Q: The target is an AraC family transcriptional regulator from Burkholderiaceae: MPSGWLALAADARLGPSVQAVLQAPEKPWTVESLGDTSAMSRATYARHFRERAGMSVGAFVAQIRMMHACALLQDTQRGQAEIGQAVGYQSEAAFGKAFRAVLGTTPGRWRRAQRES

The starting nanobody, numbered sequentially like the target, is: QVQLVESGGGLVQAGDSLRLSCAASGRTSSIKVMGWFRQAPGKERERVASIILIMGRIDYADSVKGRFTISRDNAKRTLYLQMNTLKPEDTAVYYCAALDGDYTLYWGQGTQVTVSS

Co-folded model of the target and the binder:
């Protein structure tokens, strides 16, 4: 079975929820709210999502938030706390932890590396 | 609109290397994710490798880890797949795929890779 973002986007039932998260990653998405965007029960959505993505909804939302955060780090002068809040984190510490978990480096280091590239 | 054109396929012997290219044209600045899929006769299309462009996050199928490397040439808007230590089971049509900012999925027409024993 294909996994990851491309497989999710290709799925007729999950595609709308991928689009919804990408358009508004800061929203407090839950399995329930994403299921609503796809006309599925919570249980059906969670099972189908894991089968297609090979990851939890929470892990996927975190990846989307980090993609959006990377765009803000690259394209603006906004501080890390402000960027973290913009993508749905309640503290700079929570944002920093999530960023390291997904990207393997800190937001500051990542930003500097883009300028040197 | 995004157009994807694969090249670099061919007939090789087991143990050989090949490099596939995927040239993207059209509204390429909107592309968020790119990847390679393959489909052997009688099998489902499977993900080989993918990259989330802004994050540089790369994922490989277990069957190709350590042998295949995805990369890109930003100047030419080209995605590459370097395939080393090829095996007969790598025989397939290889497709490039892209997901844009509206999360529309685009496919190339594919390039045949045949690995003889």
């Amino acid at each position: 079975m294909p996994s990851g973002w491309l497989a999710l986007a290709a799925d007729a039932r999950l595609g709308p929820s991928v689009q919804a998260v990408l358009q508004a990653p800061e929203k407090p998405w839950t399995v329930e709210s994403l299921g609503d965007t796809s006309a599925m029960s919570r249980a059906t959505y969670a099972r189908h999502f894991r089968e297609r993505a090979g990851m939890s909804v929470g892990a996927f939302v975190a990846q989307i938030r980090m993609m959006h955060a990377c765009a803000l780090l690259q394209d603006t002068q906004r501080g890390q706390a402000e960027i973290g809040q913009a993508v749905g984190y309640q503290s700079e510490a929570a944002f920093g932890k999530a960023f390291r978990a997904v990207l393997g480096t800190t937001p500051g280091r990542w930003r500097r590396a883009q300028r040197e590239s | 609109q995004v157009q994807l054109v694969e090249s670099g396929g061919g007939l090789v012997q087991a143990g050989d290397s090949l490099r596939l290219s995927c040239a993207a044209s059209g509204r390429t600045s909107s592309i968020k994710v790119m990847g390679w899929f393959r489909q052997a006769p009688g099998k489902e299309r499977e993900r080989v490798a993918s990259i989330i462009l802004i994050m540089g996050r790369i994922d490989y199928a277990d069957s190709v880890k350590g042998r295949f490397t995805i990369s890109r040439d930003n100047a030419k808007r080209t995605l590459y797949l370097q395939m080393n230590t090829l095996k007969p089971e790598d025989t397939a049509v290889y497709y490039c795929a892209a997901l844009d900012g509206d999360y529309t999925l685009y496919w190339g027409q594919g390039t045949q890779v045949t690995v003889s024993s």

A: All structures and binding outcomes here are computed predictions, not laboratory measurements.

Q: The first mutant changes nanobody glycine 35 to leucine and isoleucine 52 to asparagine. Gly35 grazes target Leu6, while Ile52 rests against target Trp5 and Met67. Is this an upgrade over the starting baseline?

A: No, it's a large predicted downgrade, with no reliable binding arrangement. Crowding at 35 or lost hydrophobic contact at 52 could be responsible.

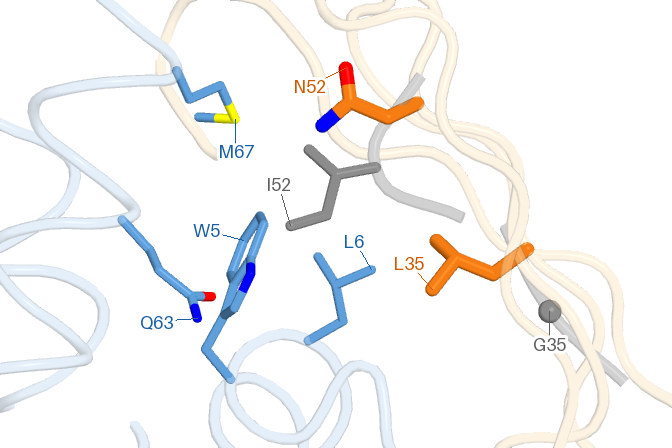
Glycine 35 to leucine and isoleucine 52 to asparagine near target Trp5, Leu6 and Met67, with old side chains gray, new ones orange and target residues blue. Only one of the repeated predictions is pictured each time, with dashes for its possible hydrogen bonds; some don't hold up in repeat predictions, and the text doesn't count them.

Q: Nanobody Asp102, in CDR3, brushes target Gln19. How does aspartate 102 to serine rate for affinity?

A: Null, most likely, by prediction. Serine brushes the same residue, suggesting the charge matters little. The baseline stays.

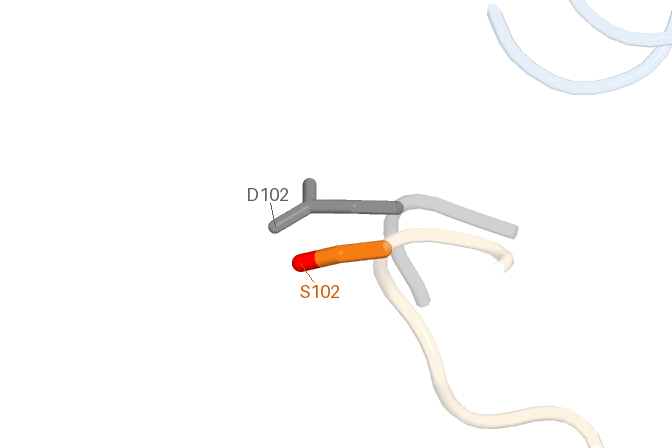
Aspartate 102 to serine, with no target residue close enough to draw.

Q: Would serine 50 to aspartate with tyrosine 103 to tryptophan improve our hit? Ser50, in CDR2, has no steady partner; Tyr103, in CDR3, lies against target Gln19 and Leu22.

A: Yes, a predicted improvement, and the new baseline. Asp50 meets target Leu6, while Trp103 reaches target Trp5, Leu8, Ala9, Val18, Leu22 and Phe60. The larger ring plausibly suits this hydrophobic patch, though the pairing leaves credit uncertain.

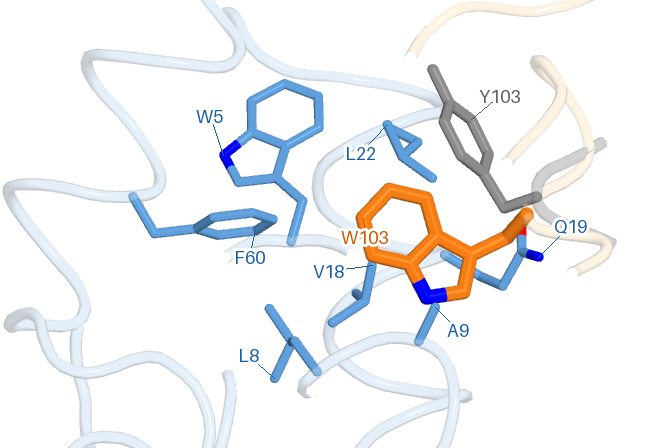
Tyrosine 103 to tryptophan among target Trp5, Leu8, Ala9, Val18, Leu22 and Phe60.

Q: Gly35 skims target Leu6, and CDR3's Leu105 touches target Ala10. Does glycine 35 to glutamine with leucine 105 to histidine improve binding?

A: No, predicted binding declines sharply. Gln35 still only skims Leu6, His105 finds no stable partner, and nanobody Val33, Phe37 and Leu99 lose contacts with target Trp5 or Leu6. Polar side chains may suit this greasy helix poorly.

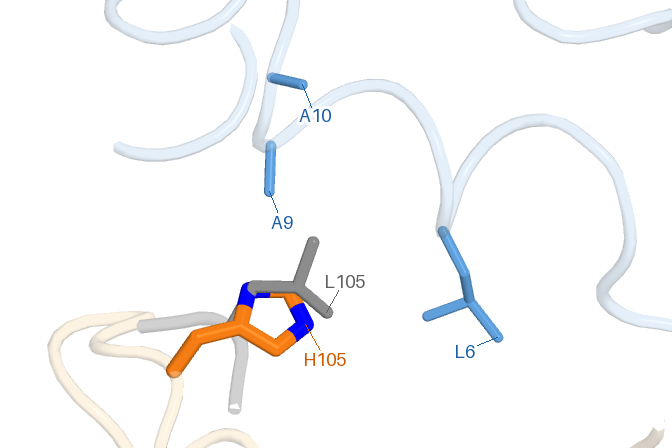
Leucine 105 to histidine near target Leu6, Ala9 and Ala10.

Q: CDR2's Arg57 hydrogen-bonds to the backbone of target Val102. Is arginine 57 to methionine an upgrade?

A: Yes, it's a predicted upgrade and becomes the baseline. Met57 loses that bond and only brushes target Met1, Gln63 and Val102, so contacts don't explain the gain.

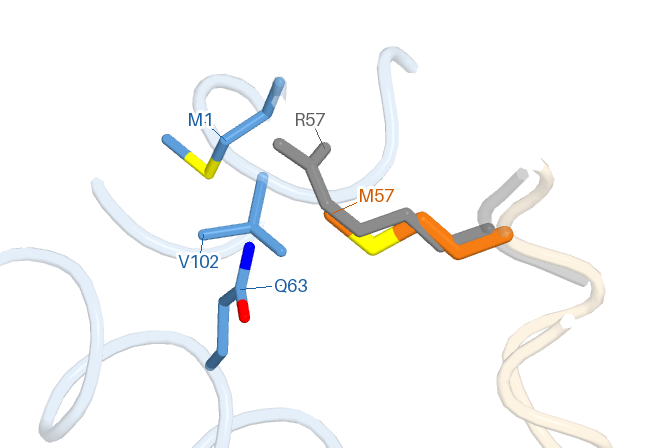
Arginine 57 to methionine near target Met1, Gln63 and Val102.

Q: How does glycine 35 to tyrosine rate alone, given that CDR1 glycine's faint contact with target Leu6?

A: Negative, the prediction says. Tyr35 presses on Leu6 and hydrogen-bonds to target Pro2's backbone, but nanobody Val33 and Leu99 lose Leu6, and Leu99 also loses target Trp5. Bulk here seems to displace useful neighbours, consistent with the leucine and glutamine mutants.

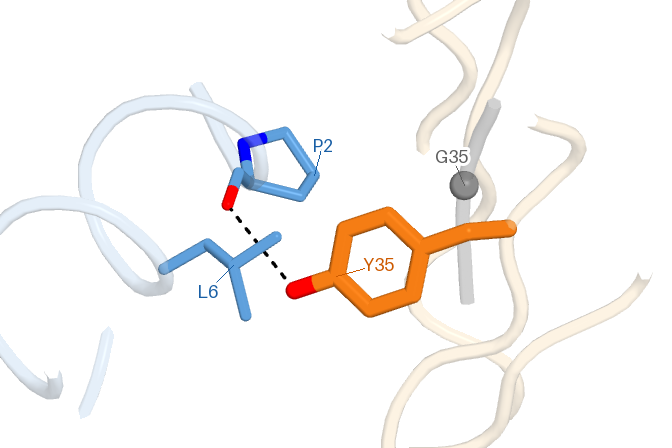
Glycine 35 to tyrosine beside target Pro2 and Leu6.

Q: Asp102 now makes a backbone hydrogen bond with target Gln19, and Leu105 covers target Ala9 and Ala10. Would aspartate 102 to tyrosine with leucine 105 to glutamate improve our hit?

A: No, a predicted setback. Tyr102 only grazes Gln19, and Glu105 trades nonpolar contact for a hydrogen bond to Ala10's backbone. A charge beside these alanines may be costly, but either edit could contribute.

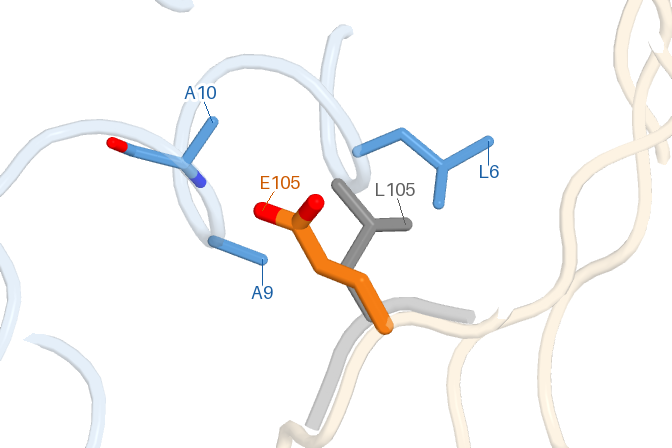
Leucine 105 to glutamate near target Leu6, Ala9 and Ala10.

Q: Does aspartate 59 to tyrosine with leucine 105 to methionine bind better? CDR2's Asp59 touches target Pro2, and Leu105 lies on target Ala9 and Ala10.

A: No, modelled binding declines. Tyr59 merely skims target Ser3, and Met105 moves to target Leu6. Both give up their earlier partners, so neither can be singled out.

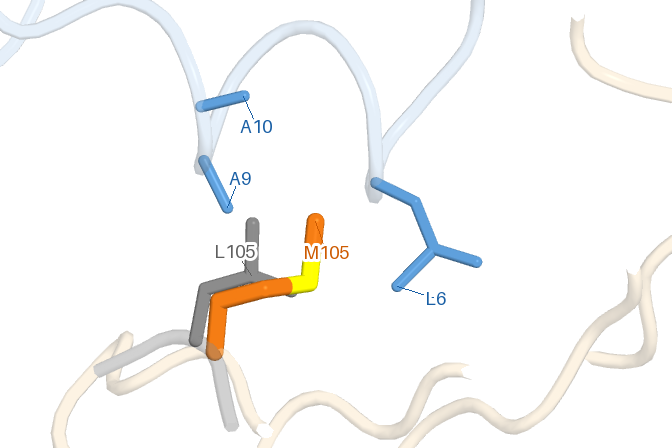
Leucine 105 to methionine near target Leu6, Ala9 and Ala10.

Q: Asp50 hydrogen-bonds to target Ser3. Is reverting aspartate 50 to serine an upgrade?

A: No, it's a predicted sideways move, so Asp50 stays. Serine only brushes target Ser3 and Leu6. The bond appears dispensable, which points to Trp103 as the source of their earlier joint gain.

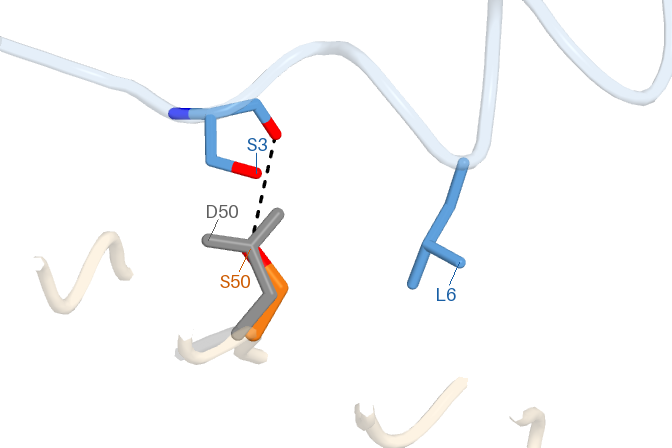
Aspartate 50 to serine near target Ser3 and Leu6.

Q: CDR2's Ile54 sits against target Met67, Cys70 and Ala71, while Asp102 has its backbone bond with target Gln19. How does isoleucine 54 to valine with aspartate 102 to glycine rate?

A: Negative, going by the prediction. Both positions keep their partners, so the contacts offer no explanation. Valine may fill the space less well, or glycine may loosen CDR3.

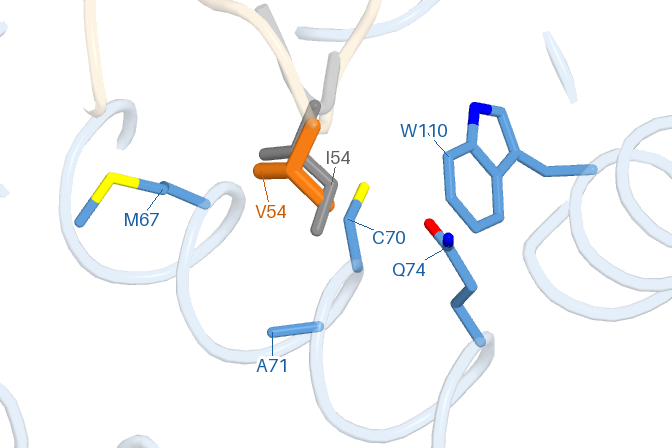
Isoleucine 54 to valine near target Met67, Cys70 and Ala71.

Q: Would isoleucine 52 to serine with leucine 105 to methionine improve our hit? CDR2's Ile52 now touches target Ser3 and Trp5; Leu105 touches target Ala9 and Ala10.

A: Yes, a predicted improvement, and both edits enter the baseline. The nanobody shifts: Ser52 has no lasting contact, and Met105 settles on target Trp5 and Leu6. In the framework, Phe37 reaches target Ala10, and Glu44 forms a salt bridge with target Arg52, though it also nears the like-charged target Asp11. Met105 appeared in a losing pair earlier, so any benefit may depend on its companion edit.

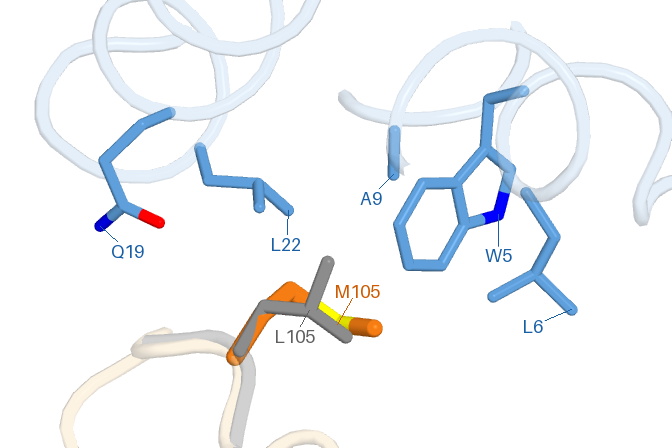
Leucine 105 to methionine near target Trp5 and Leu6, with the old binder laid onto the new pose.

Q: Trp103 now lies against target Leu22, Met67, His68 and Ala71, with backbone hydrogen bonds to target Gln19 and Gln23, both of which Thr104 grazes. Does tryptophan 103 to tyrosine with threonine 104 to tyrosine improve binding?

A: No, predicted binding is on a par, and the baseline stands. Tyr103 keeps those partners except Ala71, while Tyr104 leans on Gln23 and hydrogen-bonds to it. A small loss and gain may cancel.

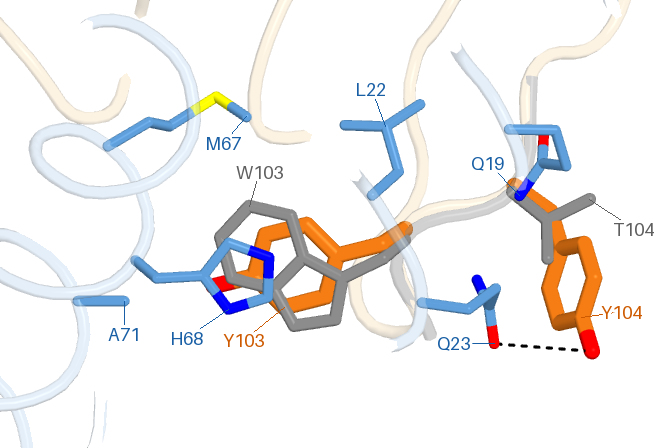
Tryptophan 103 to tyrosine and threonine 104 to tyrosine near target Gln19, Leu22, Gln23, Met67 and His68.

Q: Is aspartate 50 to tyrosine with isoleucine 58 to leucine an upgrade? Asp50 bonds to target Ser3 and touches target Leu6; Ile58 has no steady partner.

A: No, it's a predicted downgrade. Tyr50 keeps only Leu6, and Leu58 stays unengaged. Framework Arg45 and Arg47 lose contacts with target Arg52 and Leu6 respectively, so the ring may be unsettling its surroundings.

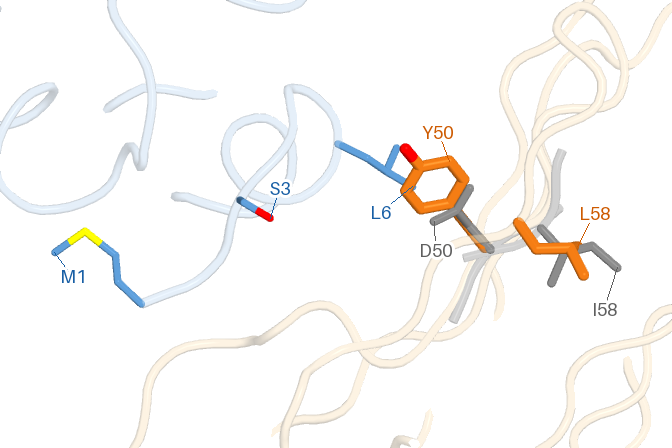
Aspartate 50 to tyrosine and isoleucine 58 to leucine near target Met1, Ser3 and Leu6.

Q: How does tryptophan 103 to phenylalanine rate, replacing the ring that spans target Leu22, Met67, His68 and Ala71?

A: Strongly negative, as modelled. The pose moves, placing Phe103 against target Ala9, Gly15, Val18, Gln19 and Leu22. Its backbone bonds vanish, as do framework contacts with target Ala10. Since tyrosine holds this site in the double mutant, a longer ring with a polar group may matter.

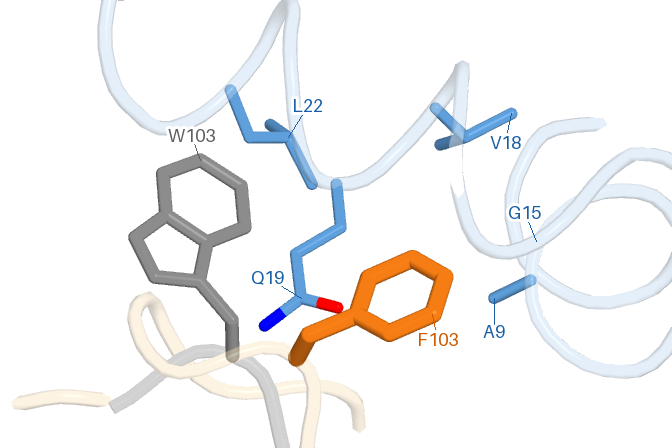
Tryptophan 103 to phenylalanine near target Ala9, Val18, Gln19 and Leu22, with the old binder laid onto the new pose.

Q: Would aspartate 50 to tryptophan with isoleucine 54 to histidine improve our hit? Asp50 meets target Ser3 and Leu6; Ile54 meets target Met67, Cys70 and Ala71.

A: No, a major predicted setback, leaving no credible arrangement of the complex. Bulk at 50, polarity against the nonpolar patch at 54, or both could explain it.

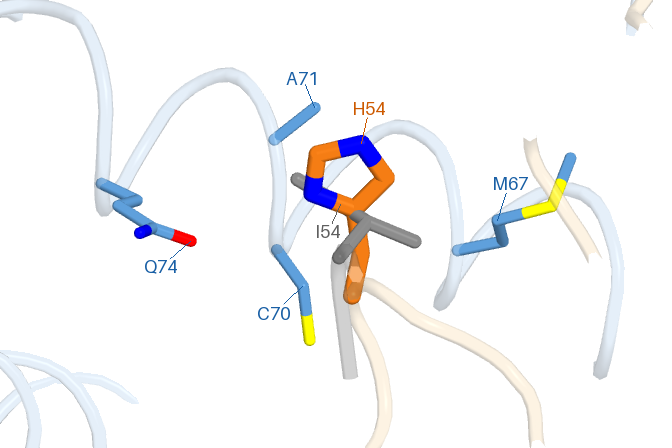
Isoleucine 54 to histidine near target Met67, Cys70 and Ala71.

Q: Does tryptophan 103 to asparagine improve binding at that site between target Leu22 and Met67?

A: No, computed binding declines steeply. Asn103 retains Leu22 and the backbone bond with target Gln19 but loses target Gln23, Met67, His68 and Ala71. It is probably too small to bridge these helices.

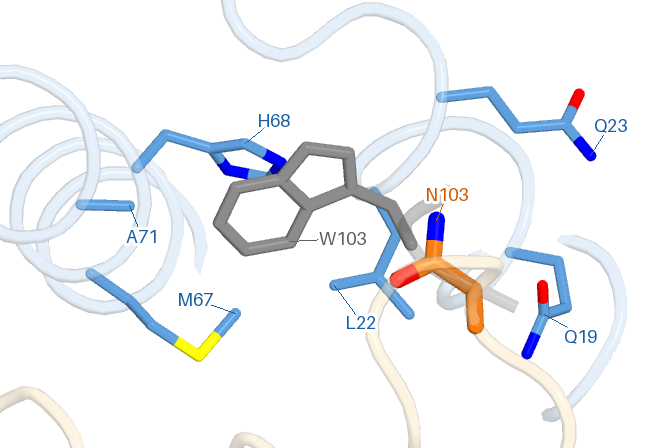
Tryptophan 103 to asparagine near target Gln19, Leu22, Gln23 and Met67.

Q: CDR1's Val33 grazes target Trp5, Leu6 and Met67, and Asp59 touches target Met1. Is valine 33 to leucine with aspartate 59 to serine an upgrade?

A: No, it's a predicted sideways move and isn't kept. Leu33 sits more firmly on Leu6, but Ser59 only brushes target Met1 and Ser3, and nanobody Met55 loses target Cys70. These changes may offset each other.

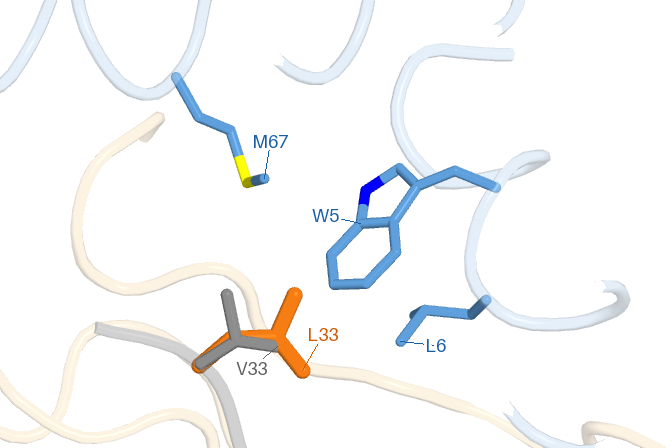
Valine 33 to leucine near target Trp5, Leu6 and Met67.

Q: Which design is best overall?

A: The baseline carrying Asp50, Ser52, Met57, Trp103 and Met105, predicted to bind far better than the start, with a confidently modelled interface: QVQLVESGGGLVQAGDSLRLSCAASGRTSSIKVMGWFRQAPGKERERVADISLIMGMIDYADSVKGRFTISRDNAKRTLYLQMNTLKPEDTAVYYCAALDGDWTMYWGQGTQVTVSS

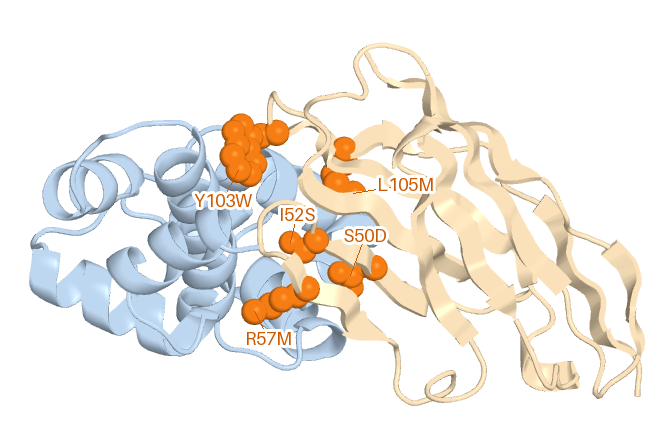
The final complex, with the target pale blue, the binder pale orange and side chains that differ from the start as orange spheres.

Q: What does this target want from a binder?

A: The predictions favor hydrophobic coverage of its helices. Nanobody Trp103 bridges target Leu22 and the Met67 helix, with backbone bonds to target Gln19 and Gln23; tyrosine matches it when paired with Tyr104. Nonpolar Ile54 and Met55 cover target Met67 and Cys70, while Leu99, Met105, Phe37 and Trp107 together cover target Trp5, Leu6 and Ala10. Framework Glu44 pairs with target Arg13 and Arg52.

They also favor glycine at nanobody position 35, a small residue at 50, methionine over arginine at 57, and Ser52 together with Met105. Avoid bulk at 35 and phenylalanine or asparagine at 103. Rings at 50 and polar residues at 54 or 105 also look unfavorable, though that evidence comes only from paired edits.